Q: Which surface of the target does the binder cover? The target is a Roadblock/LAMTOR2 domain-containing protein: MVAEALDRLHDRHPGCETLAFADLSTQMVLITNAKTTFRREGLDSLCAEAALAFGTDREPAIGDGAARTVFVATRDHLRIYLRSAHEPHDVLCCVCAHDTAIDFFLQDARACLETISHDV

The starting binder is an antibody Fv, numbered sequentially along each chain: VH: EVQLVQSGAEVKKPGESLKISCKGSGYTSTNRWLGWVRQMPGKGLEWMGIIYLENSDTRYSPSFQGQVTISADKSITTAYLQWSSLKASDTAMYYCARGMSVTSPPDMHWGQGTLVTVSS VL: DIVMTQTPLSSPVTLGQPASISCRSSQSLLALNGRGFLYWLQQRPGQPPRLLIYEVSKRASGVPDRFSGSGAGTDFTLKISRVEAEDVGVYYCMQGLELPKTFGGGTKVEIK

Backbone model:
Amino acid sequence: MVAEALDRLHDRHPGCETLAFADLSTQMVLITNAKTTFRREGLDSLCAEAALAFGTDREPAIGDGAARTVFVATRDHLRIYLRSAHEPHDVLCCVCAHDTAIDFFLQDARACLETISHDV
Amino acid sequence: EVQLVQSGAEVKKPGESLKISCKGSGYTSTNRWLGWVRQMPGKGLEWMGIIYLENSDTRYSPSFQGQVTISADKSITTAYLQWSSLKASDTAMYYCARGMSVTSPPDMHWGQGTLVTVSS
Amino acid sequence: DIVMTQTPLSSPVTLGQPASISCRSSQSLLALNGRGFLYWLQQRPGQPPRLLIYEVSKRASGVPDRFSGSGAGTDFTLKISRVEAEDVGVYYCMQGLELPKTFGGGTKVEIK
Repeated sequence: MVAEALDRLHDRHPGCETLAFADLSTQMVLITNAKTTFRREGLDSLCAEAALAFGTDREPAIGDGAARTVFVATRDHLRIYLRSAHEPHDVLCCVCAHDTAIDFFLQDARACLETISHDV
Repeated sequence: EVQLVQSGAEVKKPGESLKISCKGSGYTSTNRWLGWVRQMPGKGLEWMGIIYLENSDTRYSPSFQGQVTISADKSITTAYLQWSSLKASDTAMYYCARGMSVTSPPDMHWGQGTLVTVSS
Repeated sequence: DIVMTQTPLSSPVTLGQPASISCRSSQSLLALNGRGFLYWLQQRPGQPPRLLIYEVSKRASGVPDRFSGSGAGTDFTLKISRVEAEDVGVYYCMQGLELPKTFGGGTKVEIK
């Protein structure tokens, strides 16, 4: 179910090669889209960056004003981290090409995350 | 130089249809989407929706979903905003704009506006 | 939706005096690498909006240095160090992070 949802999101936005659902409390990637080319070390790095971005090493940023979307542009790609509103340790880590229609992707990715986070 | 040129002012009666346009020029593919913004008389700015010109994929603000149609003709770099049945409450200034994307450079551009007046 | 709350609603200012406009967002608009998704727009009477400030603090081309933006996280400020007659108009903050894009309610700067 989660894997199928990630694969549907990737099919809609093929420029987002890697979609990884992760748990911030354990800092572990739980599942990815099937077509990701990222290896374990790269996935661990994404999850570590998500944890830094959302501040889980001290206390979760929850409530009004808390970050729910963190965007990191690099030379090679766009990294996007989405935190679930309902399960604050659930995050979606995304690696997207620079030419991605990113506003549309972010909206679809948010909907996907809230769906899979609610069902878990 | 990037320019967004909108169609002229319109005076309409309730129940009539209307389609207004926004033509882009002075660029090739540096900004692949265009947004519409409403400003009611004496009021602030309201984002209505966005269209990706290459494939006409559209997203609407929840407040405008089902109220208007946003469309495009890529061959002439033109986006449209359309009503099937105007209401007096549609009286407003309508702007098209580019460069409001999360990944856009600082190169935001606005059309000159199209005043739509709907009165009995 | 990200809610943008702008104060004051009106800022009557003596010519040559400073003006300060506040904007607060319901979510953080800052990226980890220091980029921000907060824009300031100016709308002069009878004109379309124009970009003044992008990425929280960067002035758009042709914007005088009397305009400055600052802020972090959810709290942002636009300052005009010395208001001139041409600065009369309505100023909006805007978030560029998520759809739907959202604006603050506007602050009217006027000469008293």

A: It covers a helix bearing target Ile102, Asp103, Phe104 and Gln107, a strand bearing Thr69 and Phe71, and the adjoining loops. Binder residues are marked heavy or light; all others are the target's. Every structure and outcome here is predicted, not measured.

Q: Trial 1 makes heavy Y52D and V102I. Heavy Tyr52 rests on Phe104, while heavy Val102 touches target Ile102 and hydrogen-bonds to Asp103 through its backbone. True or false: binding weakens relative to the start.

A: False; predicted binding improves, making this the running best. Heavy Asp52 still meets Phe104, heavy Ile102 adds packing against Phe71 and Asp103, and heavy Trp33 now reaches Ala101 and Phe104. Fuller packing may explain the gain, though neither change is isolated.

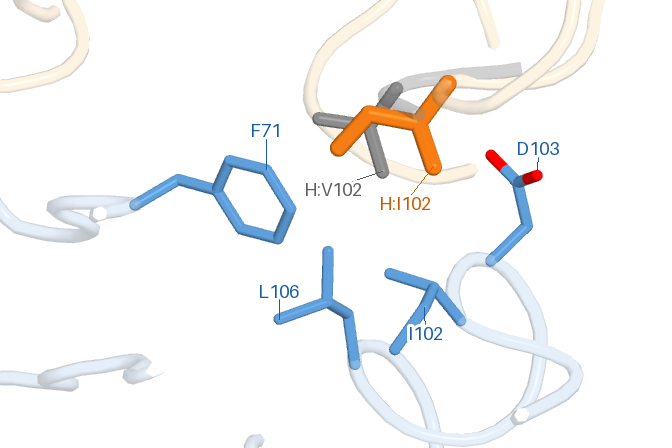
Heavy V102I, with the old side chain gray, the new one orange, and target Phe71, Ile102, Asp103 and Leu106 blue. Each close-up shows one of several predicted models, with close polar atoms joined by dashes; the text counts only contacts that most of the models share.

Q: Trial 2 is light R35V, at an arginine with no lasting target contact. Is binding tighter or looser than in the running best?

A: Neither; it is predicted to be about the same, and the change is dropped. Valine makes no steady contact either.

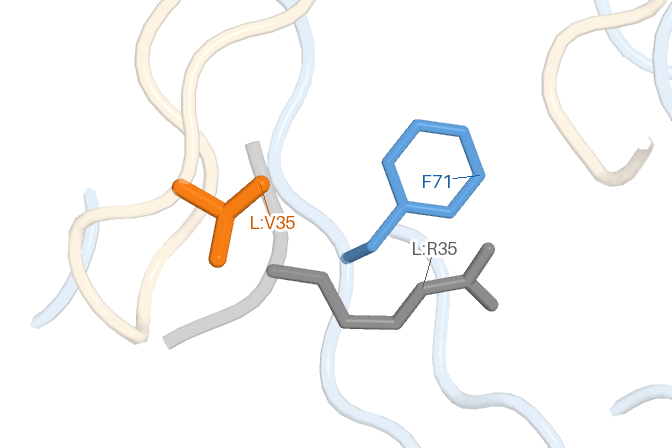
Light R35V with target Phe71.

Q: Trial 3 pairs heavy T28S with light N33P. The threonine has no steady contact, and the asparagine grazes Val72. Does this enhance binding?

A: Yes, in the prediction, and both changes are kept. Neither new residue holds the target, so contacts do not explain the gain. Proline might stiffen its loop.

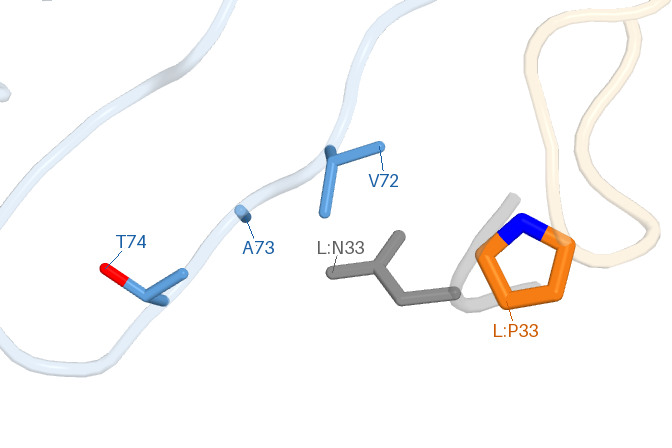
Light N33P with target Val72, Ala73 and Thr74.

Q: Trial 4 makes heavy R59N and light L30M. The arginine lies against Phe104, hydrogen-bonds to its backbone and to Gln107, and pairs with Asp108, despite nearby Arg12. The leucine brushes Thr69. Better, worse or equivalent?

A: A far worse binder, as modelled. Heavy Asn59 keeps only the Gln107 bond, while light Met30 skims Ala67 and Thr69. Losing arginine's reach and charge is the likelier cause.

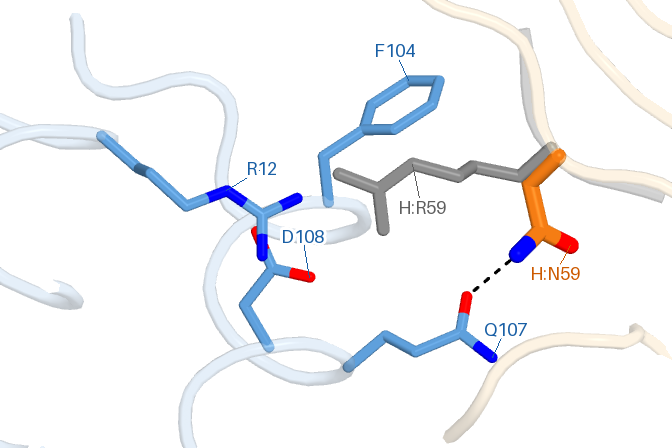
Heavy R59N with target Arg12, Phe104, Gln107 and Asp108.

Q: Trial 5 makes light A31D and E98K. The alanine sits against Phe71, and the glutamate forms a salt bridge with Arg110. Is binding up, down or flat?

A: Predicted binding is far down, and the pose shifts. Light Asp31 still meets Phe71, but light Lys98 has no steady partner. A carboxylate against an aromatic ring and a positive charge facing Arg110 could both hurt.

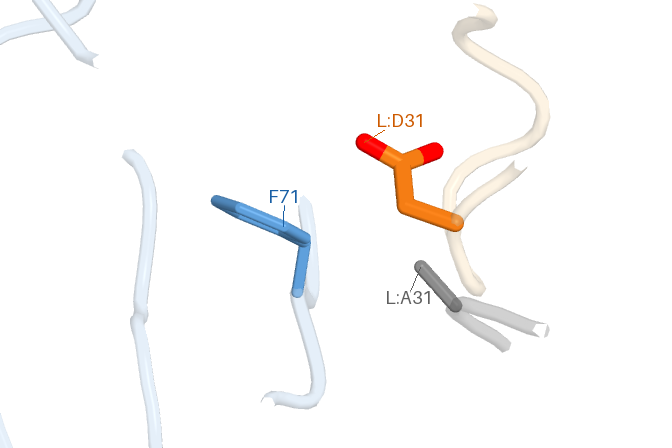
Light A31D with target Phe71.

Q: Trial 6 combines heavy R59Q and light L99H. The arginine engages Phe104, Gln107 and Asp108; the leucine touches Asp103, Phe104 and Gln107. True or false: this binds less well than the running best.

A: True, and by a wide predicted margin. Heavy Gln59 keeps Phe104 but loses the salt bridge, light His99 only grazes Gln107, and heavy Ile102 lets go of Asp103. Either change may loosen the grip on the helix.

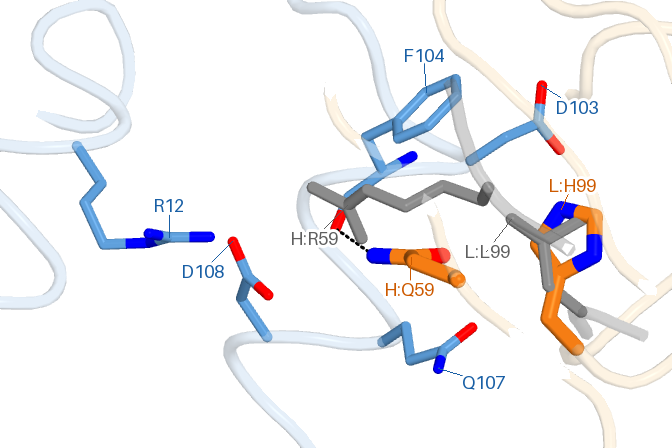
Heavy R59Q and light L99H with target Asp103, Phe104, Gln107 and Asp108.

Q: Trial 7 makes heavy T103F and light Q27R. The threonine contacts target Ile102, and the glutamine Arg68. Tighter or looser?

A: Neither, by prediction, so the running best stands. Heavy Phe103 adds contact with Phe71, but light Arg27 sits near the like-charged Arg68, and light Glu98 loses its salt bridge. Gains and losses may cancel.

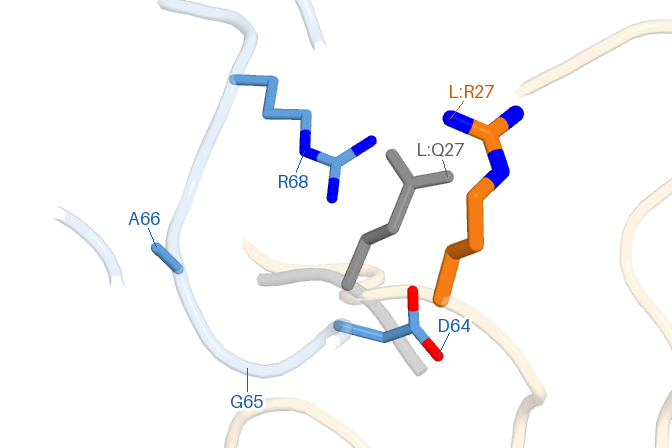
Light Q27R with target Asp64, Gly65, Ala66 and Arg68.

Q: Trial 8 is heavy W33F, at a tryptophan lying against Ala101 and Phe104. Does it enhance binding?

A: Yes, computed binding improves, and the change is carried forward. Phenylalanine keeps both contacts, while light Leu30 and light Leu32 gain Ala67, and light Ala31 gains Thr69. The smaller ring may let the light chain settle closer.

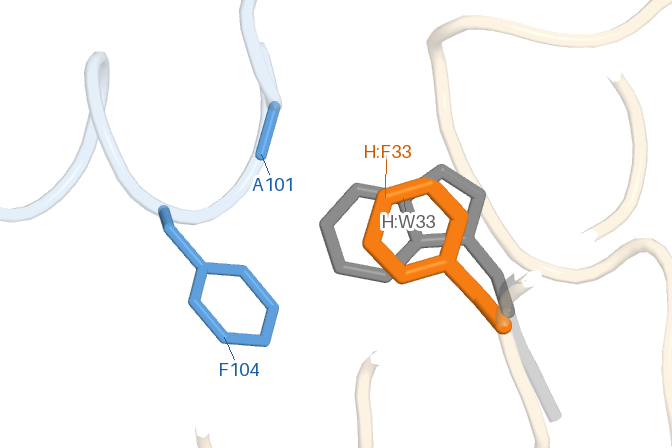
Heavy W33F with target Ala101 and Phe104.

Q: Trial 9 makes heavy R32G and T58N. The arginine skims Asp99 and Ala101, and the threonine skims Phe104. Better, worse or equivalent?

A: Worse, as predicted. Heavy Gly32 loses those faint contacts, and heavy Asn58 still brushes Phe104. That explains little, although glycine may make its loop too flexible.

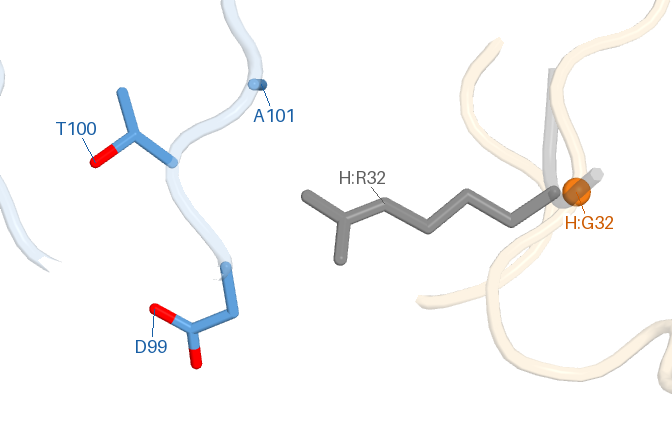
Heavy R32G with target Asp99, Thr100 and Ala101.

Q: Trial 10 is light A31W, where alanine nestles against Thr69 and Phe71. Up, down or flat?

A: Down, in the model. Tryptophan keeps only Phe71, light Leu30 and light Leu32 leave Ala67, and the latter loses a backbone hydrogen bond to Thr69. The bulk probably pushes this loop off the strand.

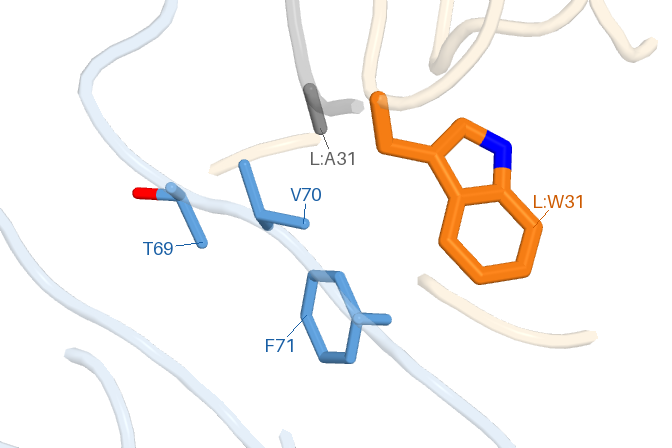
Light A31W with target Thr69, Val70 and Phe71.

Q: Trial 11 is light L99K, at the leucine contacting Asp103 and Gln107. True or false: binding falls below the running best.

A: True; it is predicted to be far weaker. No reliable pose emerges, so new contacts cannot be read. The site may need nonpolar packing and tolerate a buried charge poorly, even beside Asp103.

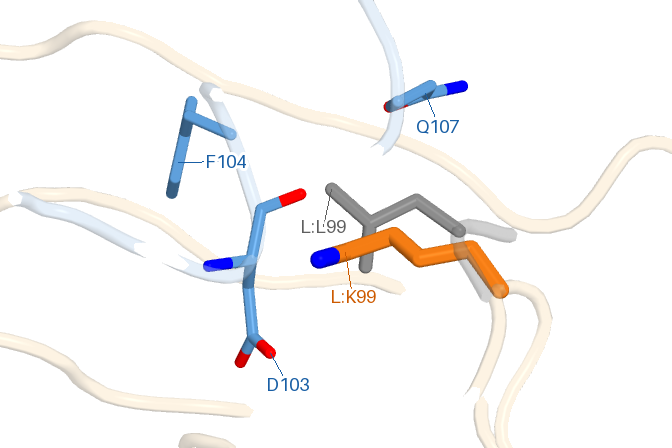
Light L99K with target Asp103, Phe104 and Gln107.

Q: Trial 12 makes light L30K and P33L. The leucine rests on Ala67, and the proline grazes Phe71. Tighter or looser?

A: Looser, as computed. Light Lys30 only brushes Thr69, light Leu33 has no steady contact, and the residues between them lose some packing. Either lost hydrophobic contact or lost rigidity could unsettle the loop.

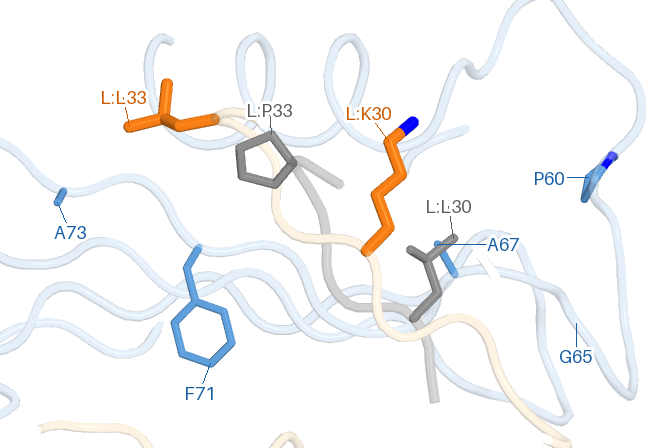
Light L30K and P33L with target Gly65, Ala67 and Phe71.

Q: Trial 13 pairs heavy I102K with light L99M. The isoleucine contacts target Phe71, Ile102 and Asp103; the leucine contacts Asp103 and Gln107. Does this enhance binding?

A: No, it reduces predicted binding. Light Met99 keeps both contacts. Heavy Lys102 gains a salt bridge to Asp103, but its backbone and heavy Ser101 both lose hydrogen bonds to that residue, possibly a poor trade.

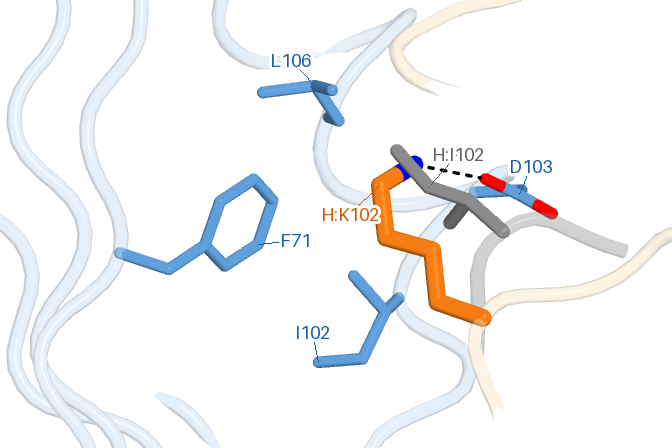
Heavy I102K with target Phe71, Ile102, Asp103 and Leu106.

Q: Trial 14 makes heavy F33I and light P33L. The phenylalanine covers Ala101 and Phe104, and the proline skims Phe71. Better, worse or equivalent?

A: A worse binder, by prediction. Heavy Ile33 reaches only Phe104, light Leu33 finds no steady partner, and light Leu32 loses its Thr69 backbone bond. Losing either the aromatic ring or the proline could be responsible.

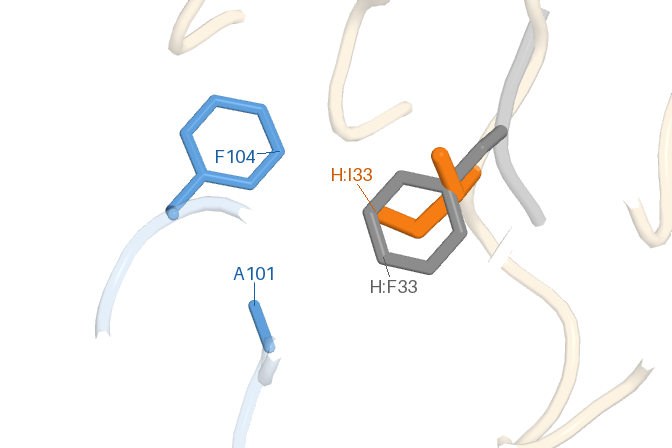
Heavy F33I with target Ala101 and Phe104.

Q: Trial 15 combines heavy T103A and light L97W. The threonine leans on target Ile102, and the leucine just reaches Leu106. Up, down or flat?

A: Modelled binding is down. Light Trp97 gains Thr69 and Arg110, but heavy Ala103 scarcely reaches target Ile102, and light Ser28 loses Gly65. The added packing apparently fails to compensate.

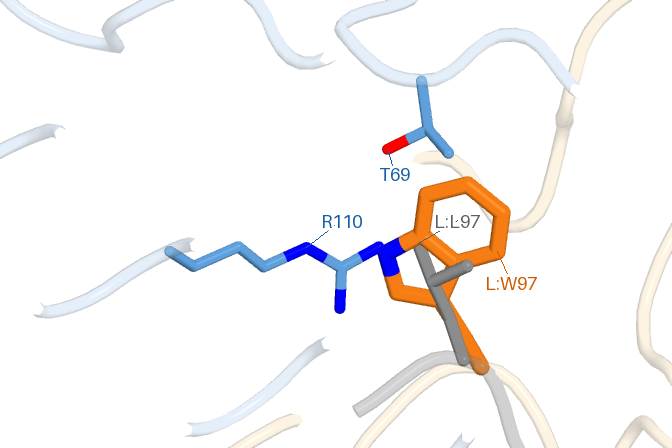
Light L97W with target Thr69 and Arg110.

Q: Trial 16 makes heavy R59K and light K101H. The arginine holds Phe104, Gln107 and Asp108, and the lysine pairs with Asp103. True or false: binding weakens.

A: True, and the predicted loss is large. Heavy Lys59 keeps the Asp108 salt bridge but lacks arginine's hydrogen bonds to Phe104 and Gln107, while light His101 hardly meets Asp103. Both losses may contribute.

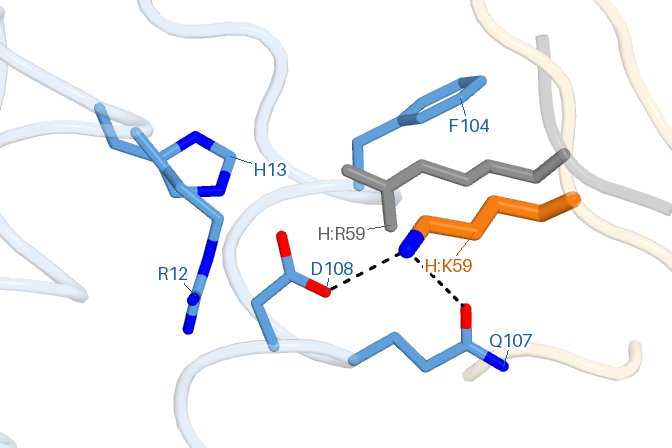
Heavy R59K with target Arg12, Phe104, Gln107 and Asp108.

Q: Trial 17 makes heavy I102H and light L32M. The isoleucine contacts target Phe71, Ile102 and Asp103. The leucine touches Ala67 and Val70, with backbone bonds to Thr69 and Phe71. Tighter or looser?

A: Neither; expected binding is about equal, and neither change is kept. Heavy His102 preserves the packing, and light Met32 meets Phe71. Several hydrogen bonds disappear, perhaps partly offset by a new backbone bond between light Ala31 and Phe71.

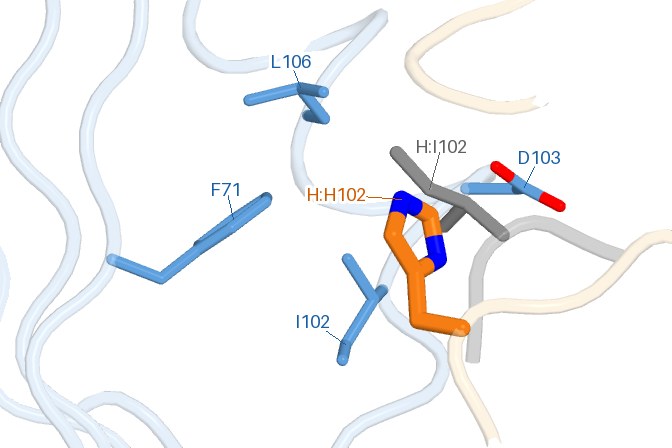
Heavy I102H with target Phe71, Ile102, Asp103 and Leu106.

Q: Which design is best overall?

A: The one from trial 8, carrying heavy T28S, W33F, Y52D and V102I with light N33P. Its interface is confidently modelled, and it is predicted to bind far better than the start: VH: EVQLVQSGAEVKKPGESLKISCKGSGYSSTNRFLGWVRQMPGKGLEWMGIIDLENSDTRYSPSFQGQVTISADKSITTAYLQWSSLKASDTAMYYCARGMSITSPPDMHWGQGTLVTVSS VL: DIVMTQTPLSSPVTLGQPASISCRSSQSLLALPGRGFLYWLQQRPGQPPRLLIYEVSKRASGVPDRFSGSGAGTDFTLKISRVEAEDVGVYYCMQGLELPKTFGGGTKVEIK

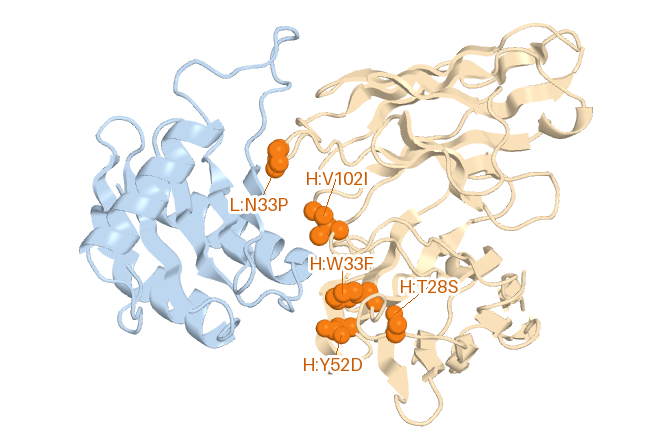
The final complex, with the target pale blue, the binder pale orange and side chains that differ from the start as orange spheres.

Q: What does this target want from a binder?

A: On the helix, the predictions favor phenylalanine at heavy 33 against Ala101 and Phe104, and leucine at light 99 against Asp103 and Gln107. Heavy 102 appears to suit a sizeable uncharged side chain reaching Phe71. Around this packing, they favor heavy Arg59 facing Asp108, light Lys101 facing Asp103 and light Glu98 facing Arg110, although that evidence comes from paired changes.

Along the strand, they favor a small light Ala31 in a loop close enough for backbone hydrogen bonds, probably helped by light Pro33. They disfavor bulk at light 31 and lysine at light 99, and every variant replacing heavy Arg59 is predicted to bind far worse. An added salt bridge or larger ring need not help when existing contacts are lost with it.